Nanobody variants against a hemerythrin-like domain-containing protein

The target is a eukaryotic hemerythrin-like domain-containing protein.

Target sequence: MSTSPDTATTATTTSAPPCPEQEKSKTTPTSDDDKSGEDKAASLPPLSAAEFRQYNAMADHMDMFHNHFRSTWNLLWSACESGKRPAGMSLRAFINQGLQFVHHLEMHHGIEEAHIFPVLARRMPEFKAGKGNGAAELLRQHRQIHKGMDGLEEYLKDVQAGREEFNLARLRERMESWSDVLWTHLDQEVKTLGAENMRKYWTLEEMKRMPM

Starting nanobody, numbered sequentially along the chain: QVQLQESGGGLVQAGGSLRLSCAASGRVDSSYLMGWYRQAPGKEREFVATILSEEYKFYADSVKGRFTISRDNAKNTVYLQMNSLKPEDTAVYYCAADKYSFFSIDLRGGNLAYWGQGTQVTVSS

Predicted complex (target, then binder):
């Protein structure tokens, strides 16, 4: 019936659209007050539509890749839920879909960690590399996802080599254990790259030179 | 001027090993993706291996378990250790590089900006 029509714009970047960067008409000297009694104007002016598009460019591109991963995940997951592979798809083709999913996601994360995140980390703590708990949450999520990917890949390769029987319950086990962190990560990364966050760290000219 | 220079090719018996090197210079620095491709006579050039980091290495299925890619960023050089070589590995091996991007990286693609001249690897039975 009614899925939400305009949710992404409202939900992620602005729970209340015009608050952020409005001029304070009268209370310039009282900016140190608590927000509870006073709607605070944003610390930054509103972006024009063109400026927003430029600042949001990395989030938009990232979300395109993330939607592909969601789609491929759902292909595999729907087989686990229904108890049967997609009509007309052999076991060999289905296993290859799963292996391709893992390999593409691994490459996606590799590009991020080797070539994208280090650039962003020069100013953004959200992309800080490190050991253990010293790494930013997005990178810790990558490590959890990689562990899940390794488990899924191992199973699929064992089936492909005849070392293990194919079983949708076993496939479900190898996907379910990291489903929550994957889906959270796919949303959180795009939100972190959103225009309102990126503008805190980068100019529009710098955004034009971002690795993509 | 030459941006990528391969070395290490040659003639080897089946089951043998070779180590290819590709030294990068000039515009190709440690921020570039680097990888190996090969082309056998009468065939299309095919992907062999690429390295994004020590944690992210990718191989064609035909070479997995036999070939190892590595990179020395201080020397700006990428290597391909080829073990358990087979006659079907006979080809000209090309080093290639490009700036990374989500939309330009393609394991099967060959539209990278910089290419070496190639080094011949011949595996005799």
């Amino acid at each position: 019936m009614s899925t939400s029509p305009d949710t992404a714009t409202t939900a992620t970047t602005t729970s209340a659209p015009p608050c952020p960067e409005q001029e304070k008409s009268k209370t310039t000297p009282t900016s140190d007050d608590d927000k509870s009694g006073e709607d605070k104007a944003a610390s930054l002016p509103p972006l024009s539509a063109a400026e927003f598009r430029q600042y949001n460019a990395m989030a938009d591109h990232m979300d395109m890749f993330h939607n592909h991963f969601r789609s491929t995940w759902n292909l595999l997951w729907s087989a686990c839920e229904s108890g049967k592979r997609p009509a007309g798809m052999s076991l060999r083709a289905f296993i290859n879909q799963g292996l391709q999913f893992v390999h593409h996601l691994e490459m996606h994360h590799g590009i991020e960690e080797a070539h994208i995140f280090p650039v962003l980390a020069r100013r953004m703590p959200e992309f800080k590399a490190g050991k253990g708990n010293g790494a930013a949450e997005l990178l810790r999520q990558h490590r959890q996802i990689h562990k899940g990917m390794d488990g899924l890949e191992e199973y699929l390769k064992d089936v492909q080599a005849g070392r293990e029987e194919f079983n949708l319950a076993r496939l479900r086990e190898r996907m379910e254990s990291w489903s929550d962190v994957l889906w959270t990560h796919l949303d959180q990364e795009v939100k972190t790259l959103g225009a309102e966050n990126m503008r805190k760290y980068w100019t529009l000219e710098e955004m034009k030179r971002m690795p993509m | 001027q030459v941006q990528l220079q391969e070395s290490g090719g040659g003639l080897v018996q089946a089951g043998g090993s070779l180590r290819l090197s590709c030294a990068a210079s000039g515009r190709v620095d440690s921020s570039y993706l680097m990888g190996w491709y090969r082309q056998a006579p009468g065939k299309e050039r095919e992907f062999v291996a690429t390295i994004l980091s020590e944690e992210y290495k990718f191989y064609a299925d035909s070479v997995k378990g036999r070939f190892t890619i590595s990179r020395d960023n201080a020397k700006n050089t990428v290597y391909l250790q080829m073990n358990s070589l087979k006659p079907e590995d006979t080809a000209v091996y090309y080093c290639a590089a490009d700036k990374y991007s989500f939309f330009s990286i393609d394991l099967r693609g060959g539209n990278l900006a910089y290419w070496g001249q190639g080094t011949q690897v011949t595996v005799s039975s």

All structures, and all gains or losses in binding, are computed rather than measured.

Variant 1. L52->H edits the binder's CDR2. The template, meaning the best design so far, is the starting nanobody, which has no reliable placement on the target, so the leucine's contacts are unknown. Engineered into the template, the edit is predicted to loosen binding. The variant cannot be placed either, so no contacts explain the loss.

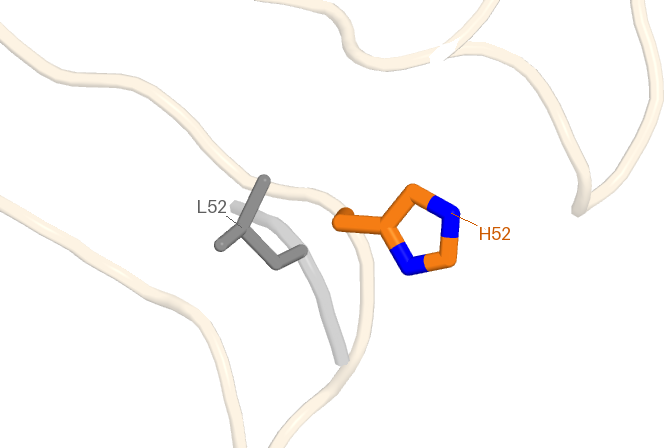
L52->H, with the old side chain in gray and the new in orange; target residues, blue in other close-ups, are too distant to be drawn. In every panel, a dashed line is a polar contact in that particular model; the text goes by what most predictions agree on, which may be fewer bonds.

Variant 2. Y56->G removes a CDR2 side chain whose partners are likewise unknown. The predicted direction for binding is downward. The binding mode stays unresolved, though the result suggests that the tyrosine contributes something glycine cannot.

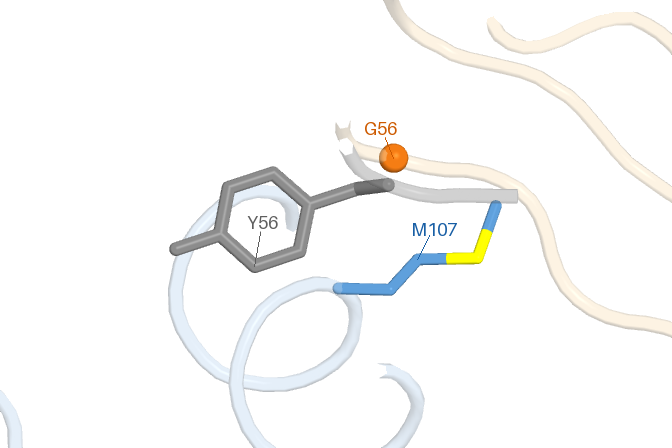
Y56->G, shown with target M107.

Variant 3. L107->V shortens a CDR3 side chain, again with no established contacts. Bottom line: improved predicted binding. The nanobody now docks convincingly, with its V107 against target M107. The compact, branched valine may fit beside the methionine more easily than leucine does. This variant becomes the template.

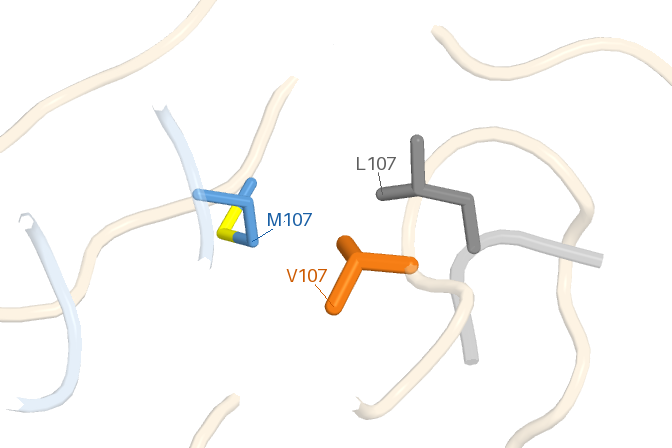
Binder edit L107->V, shown with target M107.

Variant 4. F102->Y + S104->F changes two CDR3 residues. Binder F102 lies against target M58, M62, I116, L193 and M212, while binder S104 grazes target F65. Built into the template, the pair is predicted to loosen binding sharply. No dependable binding mode remains. A hydroxyl may be costly among those nonpolar residues, or a ring at binder position 104 may crowd the interface, but the effects cannot be separated.

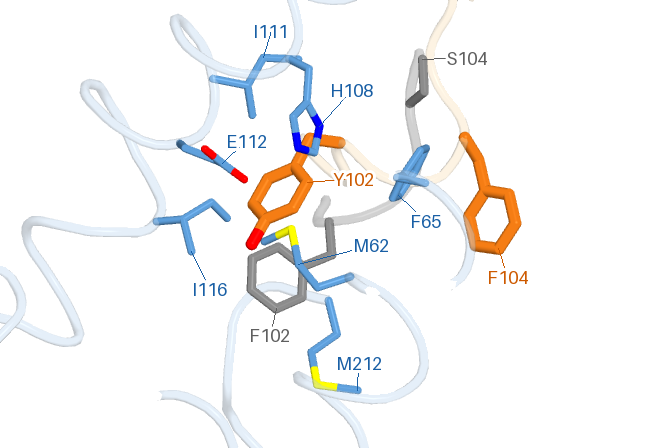
F102->Y + S104->F, shown with target M62, F65, H108, I111, E112, I116 and M212.

Variant 5. L52->Q + R108->L edits CDR2 and CDR3. Binder L52 contacts target M107, G110 and I111 and has a backbone hydrogen bond to target H115, while binder R108 rests on target H103. Predicted binding heads steeply downward, and the docking becomes uncertain. A polar residue at binder position 52 plausibly suits this nonpolar patch poorly, as L52->H also suggests, though losing the arginine could matter too.

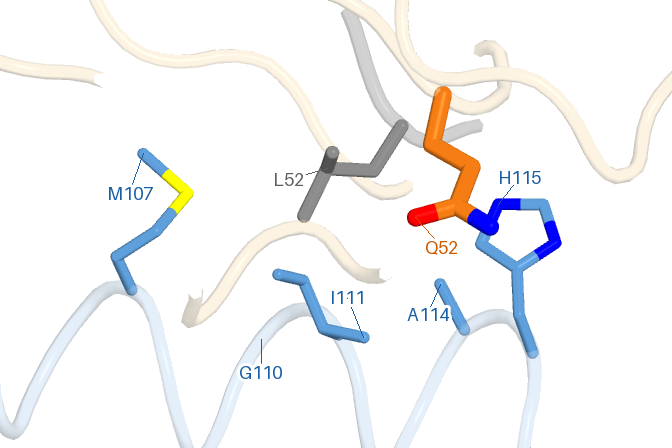
L52->Q, shown with target M107, G110, I111, A114 and H115.

Variant 6. Y56->F takes the hydroxyl off the CDR2 tyrosine, which lies across target G110, E113 and A114 and hydrogen-bonds to that glutamate. The bottom line is much poorer predicted binding. The nanobody no longer settles into a clear position. Since phenylalanine keeps the ring, the missing hydrogen bond is the likely cause.

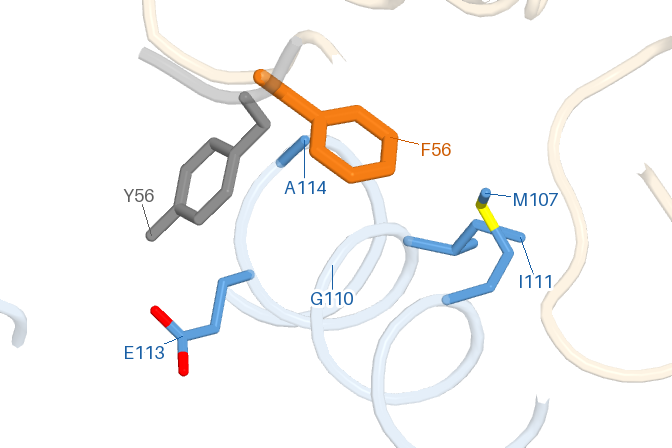
Y56->F, shown with target M107, G110, I111, E113 and A114.

Variant 7. S101->A edits a CDR3 serine that only brushes target I111 and M212. Introduced into the template, it is predicted to preserve binding. Alanine makes the same faint contacts. Elsewhere, binder T50, I105 and R108 pick up target M107, H68 and H104 respectively, while binder F103 loses target H61. The serine hydroxyl appears dispensable, but with no clear gain the edit is not carried forward.

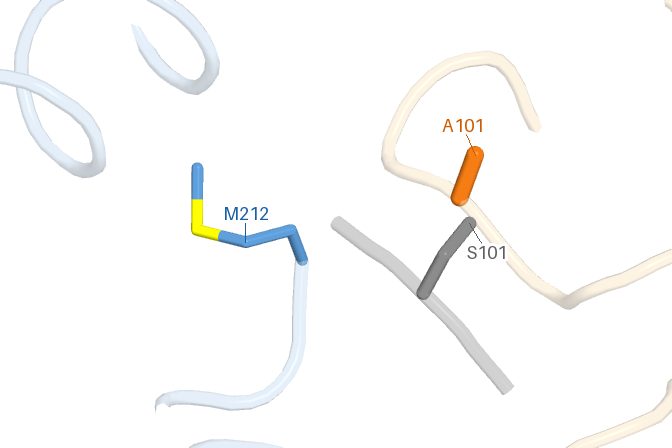
S101->A, shown with target M212.

Variant 8. Y100->N replaces a CDR3 tyrosine that sits against target I111 and H115 and hydrogen-bonds to the histidine. The computed direction for binding is sharply downward. The variant has no trustworthy placement. A short, polar amide probably cannot cover the isoleucine and the histidine ring as tyrosine does.

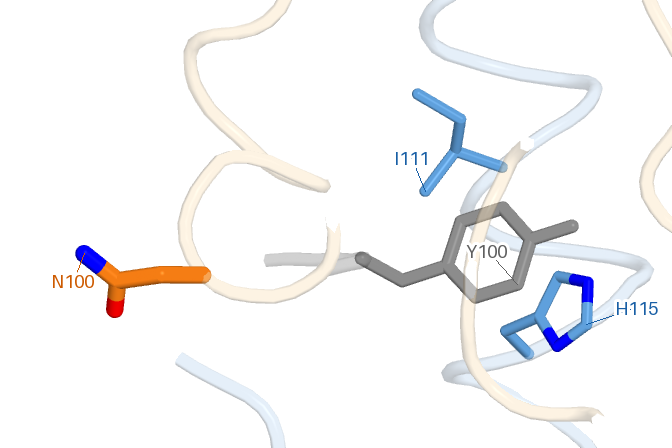
Y100->N, shown with target I111 and H115.

Variant 9. S53->G edits a CDR2 serine in marginal contact with target A114. Bottom line: far poorer binding is expected. The docking is unresolved, and so slight a contact does not explain so large a loss. Glycine may make the loop carrying binder L52 and Y56 too flexible.

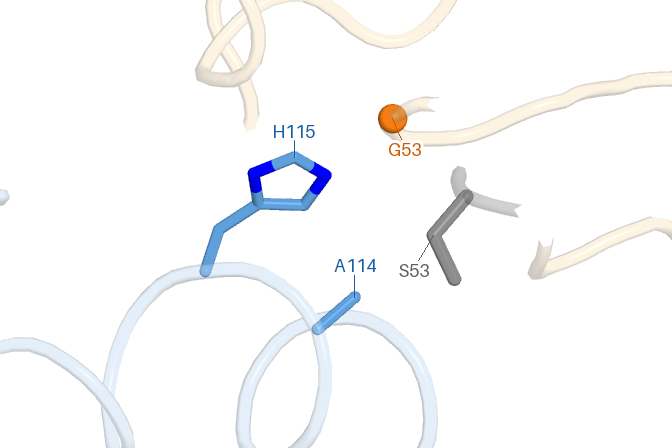
S53->G, shown with target A114 and H115.

Variant 10. Y100->Q puts a longer amide in place of the CDR3 tyrosine that covers target I111 and H115. Engineered into the template, it is predicted to weaken binding greatly. Again no clear binding mode emerges. Extra reach does not rescue an amide here, which points to polarity as the problem.

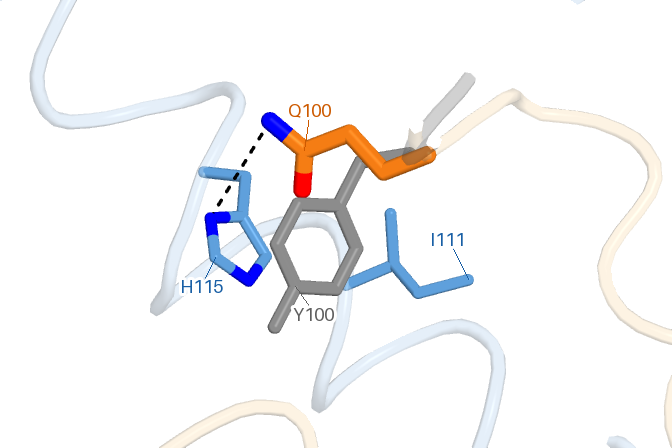
Y100->Q, shown with target I111 and H115.

Variant 11. S30->V + Y56->F combines edits in CDR1 and CDR2. Binder S30 skims target H115, and binder Y56 contacts target G110, E113 and A114, with its hydrogen bond to the glutamate. Predicted binding moves far downward, and the complex cannot be modelled reliably. Y56->F alone gives a large loss too, and the valine evidently does not make up for it.

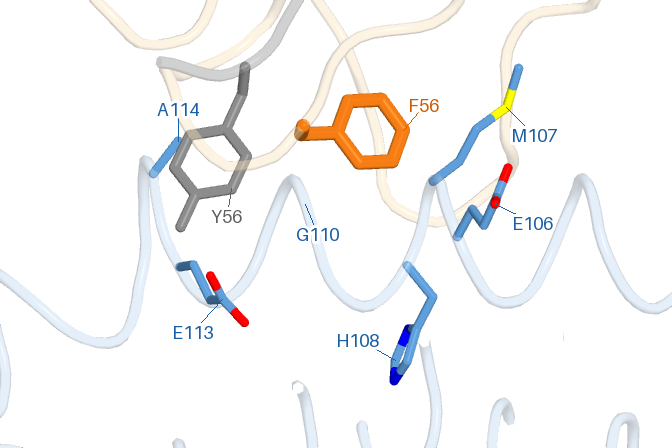
Y56->F, shown with target E106, M107, H108, G110, E113 and A114.

Variant 12. Y100->I + F103->V trades two CDR3 rings for branched aliphatic side chains. Binder Y100 contacts target I111 and H115, and binder F103 contacts target H61 and F65. The bottom line is improved predicted binding. Binder I100 keeps both partners without the tyrosine's hydrogen bond, while binder V103 just reaches target F65. Binder F102 gains target I111, and framework residue D61 meets target K157. Set beside the amides, this suggests that binder position 100 needs nonpolar surface more than a hydroxyl, although neither edit can be credited alone. Both join L107->V in the template.

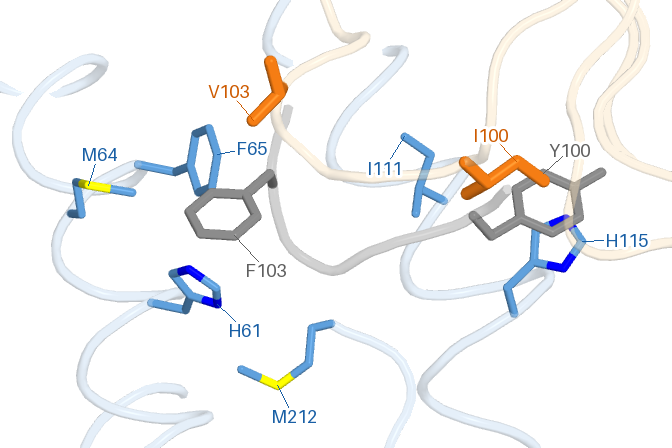
Y100->I + F103->V, shown with target H61, M64, F65, I111, H115 and M212.

Variant 13. S31->N + L52->I edits a CDR1 serine with no consistent partner and the CDR2 leucine lying on target M107, G110 and I111. Predicted binding shows no clear move in either direction. Binder N31 now meets target H115, while binder I52 keeps only target I111 and lacks the backbone hydrogen bond to target H115. A gain and a loss may cancel, or both may be minor. The template is unchanged.

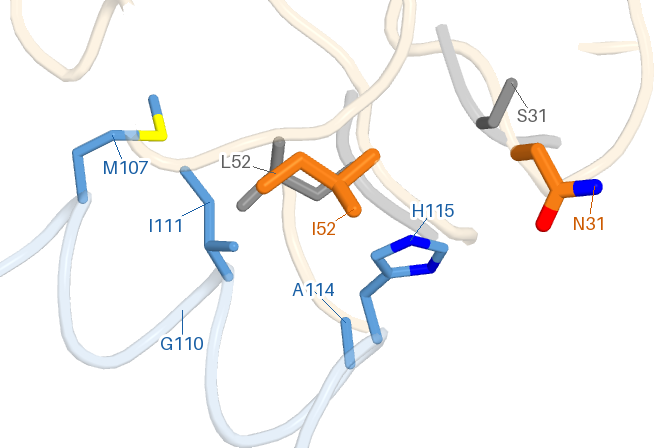
S31->N + L52->I, shown with target M107, G110, I111, A114 and H115.

Variant 14. Y56->P places proline in CDR2, where tyrosine engages target G110, E113 and A114. Built into the template, it is predicted to loosen binding severely. The nanobody shifts, and proline reaches only target G110. Binder L52 loses target M107 and G110, and leans on target H115 instead of hydrogen-bonding to it. Binder S101 and F102 gain target M212 and M58 respectively. As with glycine and phenylalanine, the absent hydroxyl is a likely cause, perhaps compounded by proline's backbone constraint.

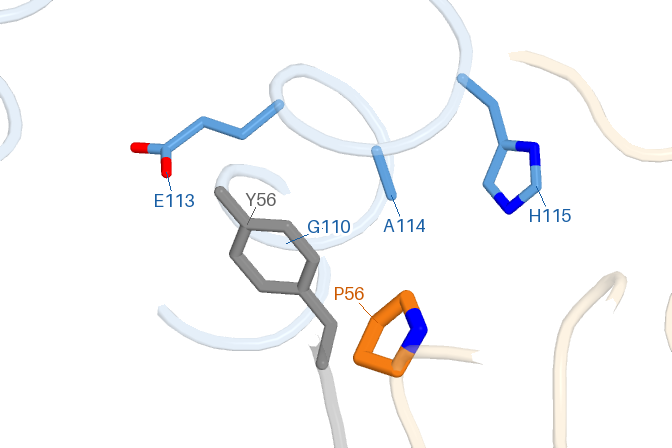
Y56->P, shown with target G110, E113, A114 and H115.

Variant 15. F102->L edits the CDR3 ring that, in the current template, is surrounded by target M62, F65, H108, I111, E112, I116 and M212. Bottom line: greatly improved predicted binding. Leucine nestles against target H61, M62, F65, I116 and M212, and its backbone hydrogen-bonds to that of M212. Binder I105 gains target F65, and a backbone hydrogen bond to target H115 appears at binder I100 as the one at binder L52 disappears. The smaller, still nonpolar side chain probably lets the loop seat better. This variant becomes the template.

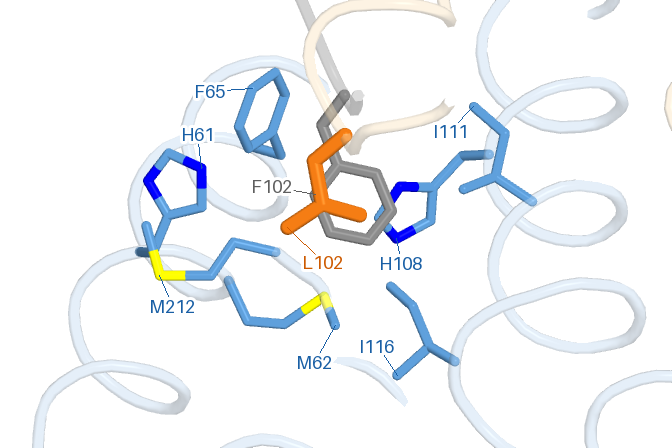
F102->L, shown with target H61, M62, F65, H108, I111, I116 and M212.

Variant 16. S104->Q lengthens a CDR3 residue that now sits against target I111. The predicted direction for binding is downward. Glutamine finds no stable partner, binder I100 loses its backbone hydrogen bond to target H115, and binder I105 loses target F65. A larger side chain seems to unsettle the loop, which would also fit the variant containing S104->F. The serine stays.

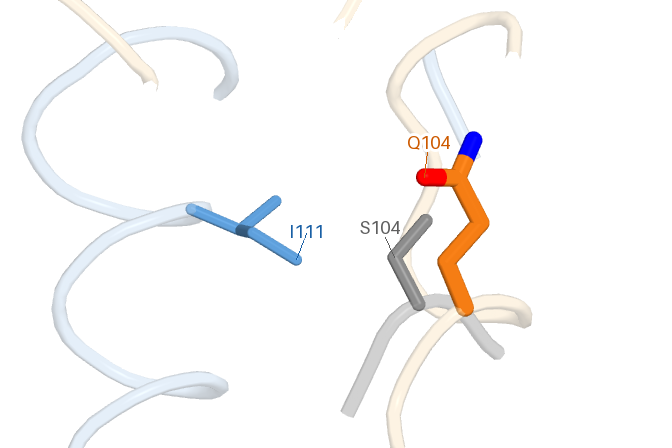
S104->Q, shown with target I111.

The best design overall is variant 15, which carries Y100->I + F102->L + F103->V + L107->V and is predicted to bind far better than the starting nanobody.

Final sequence: QVQLQESGGGLVQAGGSLRLSCAASGRVDSSYLMGWYRQAPGKEREFVATILSEEYKFYADSVKGRFTISRDNAKNTVYLQMNSLKPEDTAVYYCAADKISLVSIDVRGGNLAYWGQGTQVTVSS

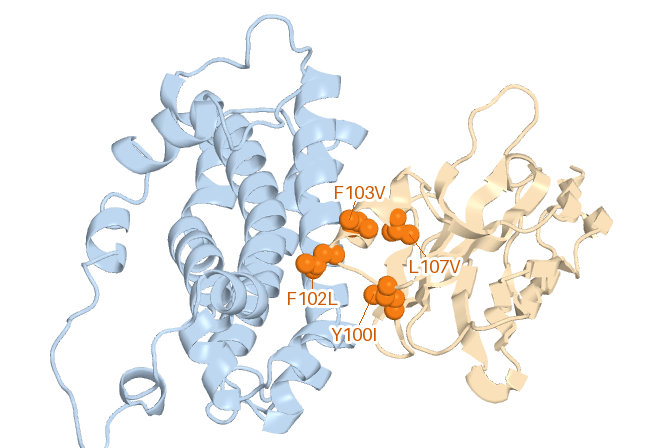
The whole final complex, with the target in pale blue, the binder in pale orange and the side chains that differ from the start as orange spheres.

Against this target, the predictions favor a mostly nonpolar CDR3 with side chains of moderate size, laid over a largely helical site. The clearest preferences, each shown by a single edit, are binder L102 among target H61, M62, F65, I116 and M212, and binder V107 on target M107. Binder I100 on target I111 and H115 and binder V103 on target F65 are favored as a pair. Binder I105 extends the surface to target H104 and H108, though no variant tests it.

In CDR2, the predictions favor tyrosine at position 56, hydrogen-bonded to target E113, and an aliphatic residue at position 52 against target I111. The final model also has binder F58 on target E106 and M107, binder R108 on target H103, and a salt bridge from binder D61 to target K157. Like charges lie close by, with binder D61 near target E153 and binder K64 near target K157. The individual weight of these further contacts is untested.

On the binder, the predictions argue against losing the Y56 hydroxyl, glycine at position 53, amides at position 100 and, less certainly, polar residues at position 52 or larger ones at position 104.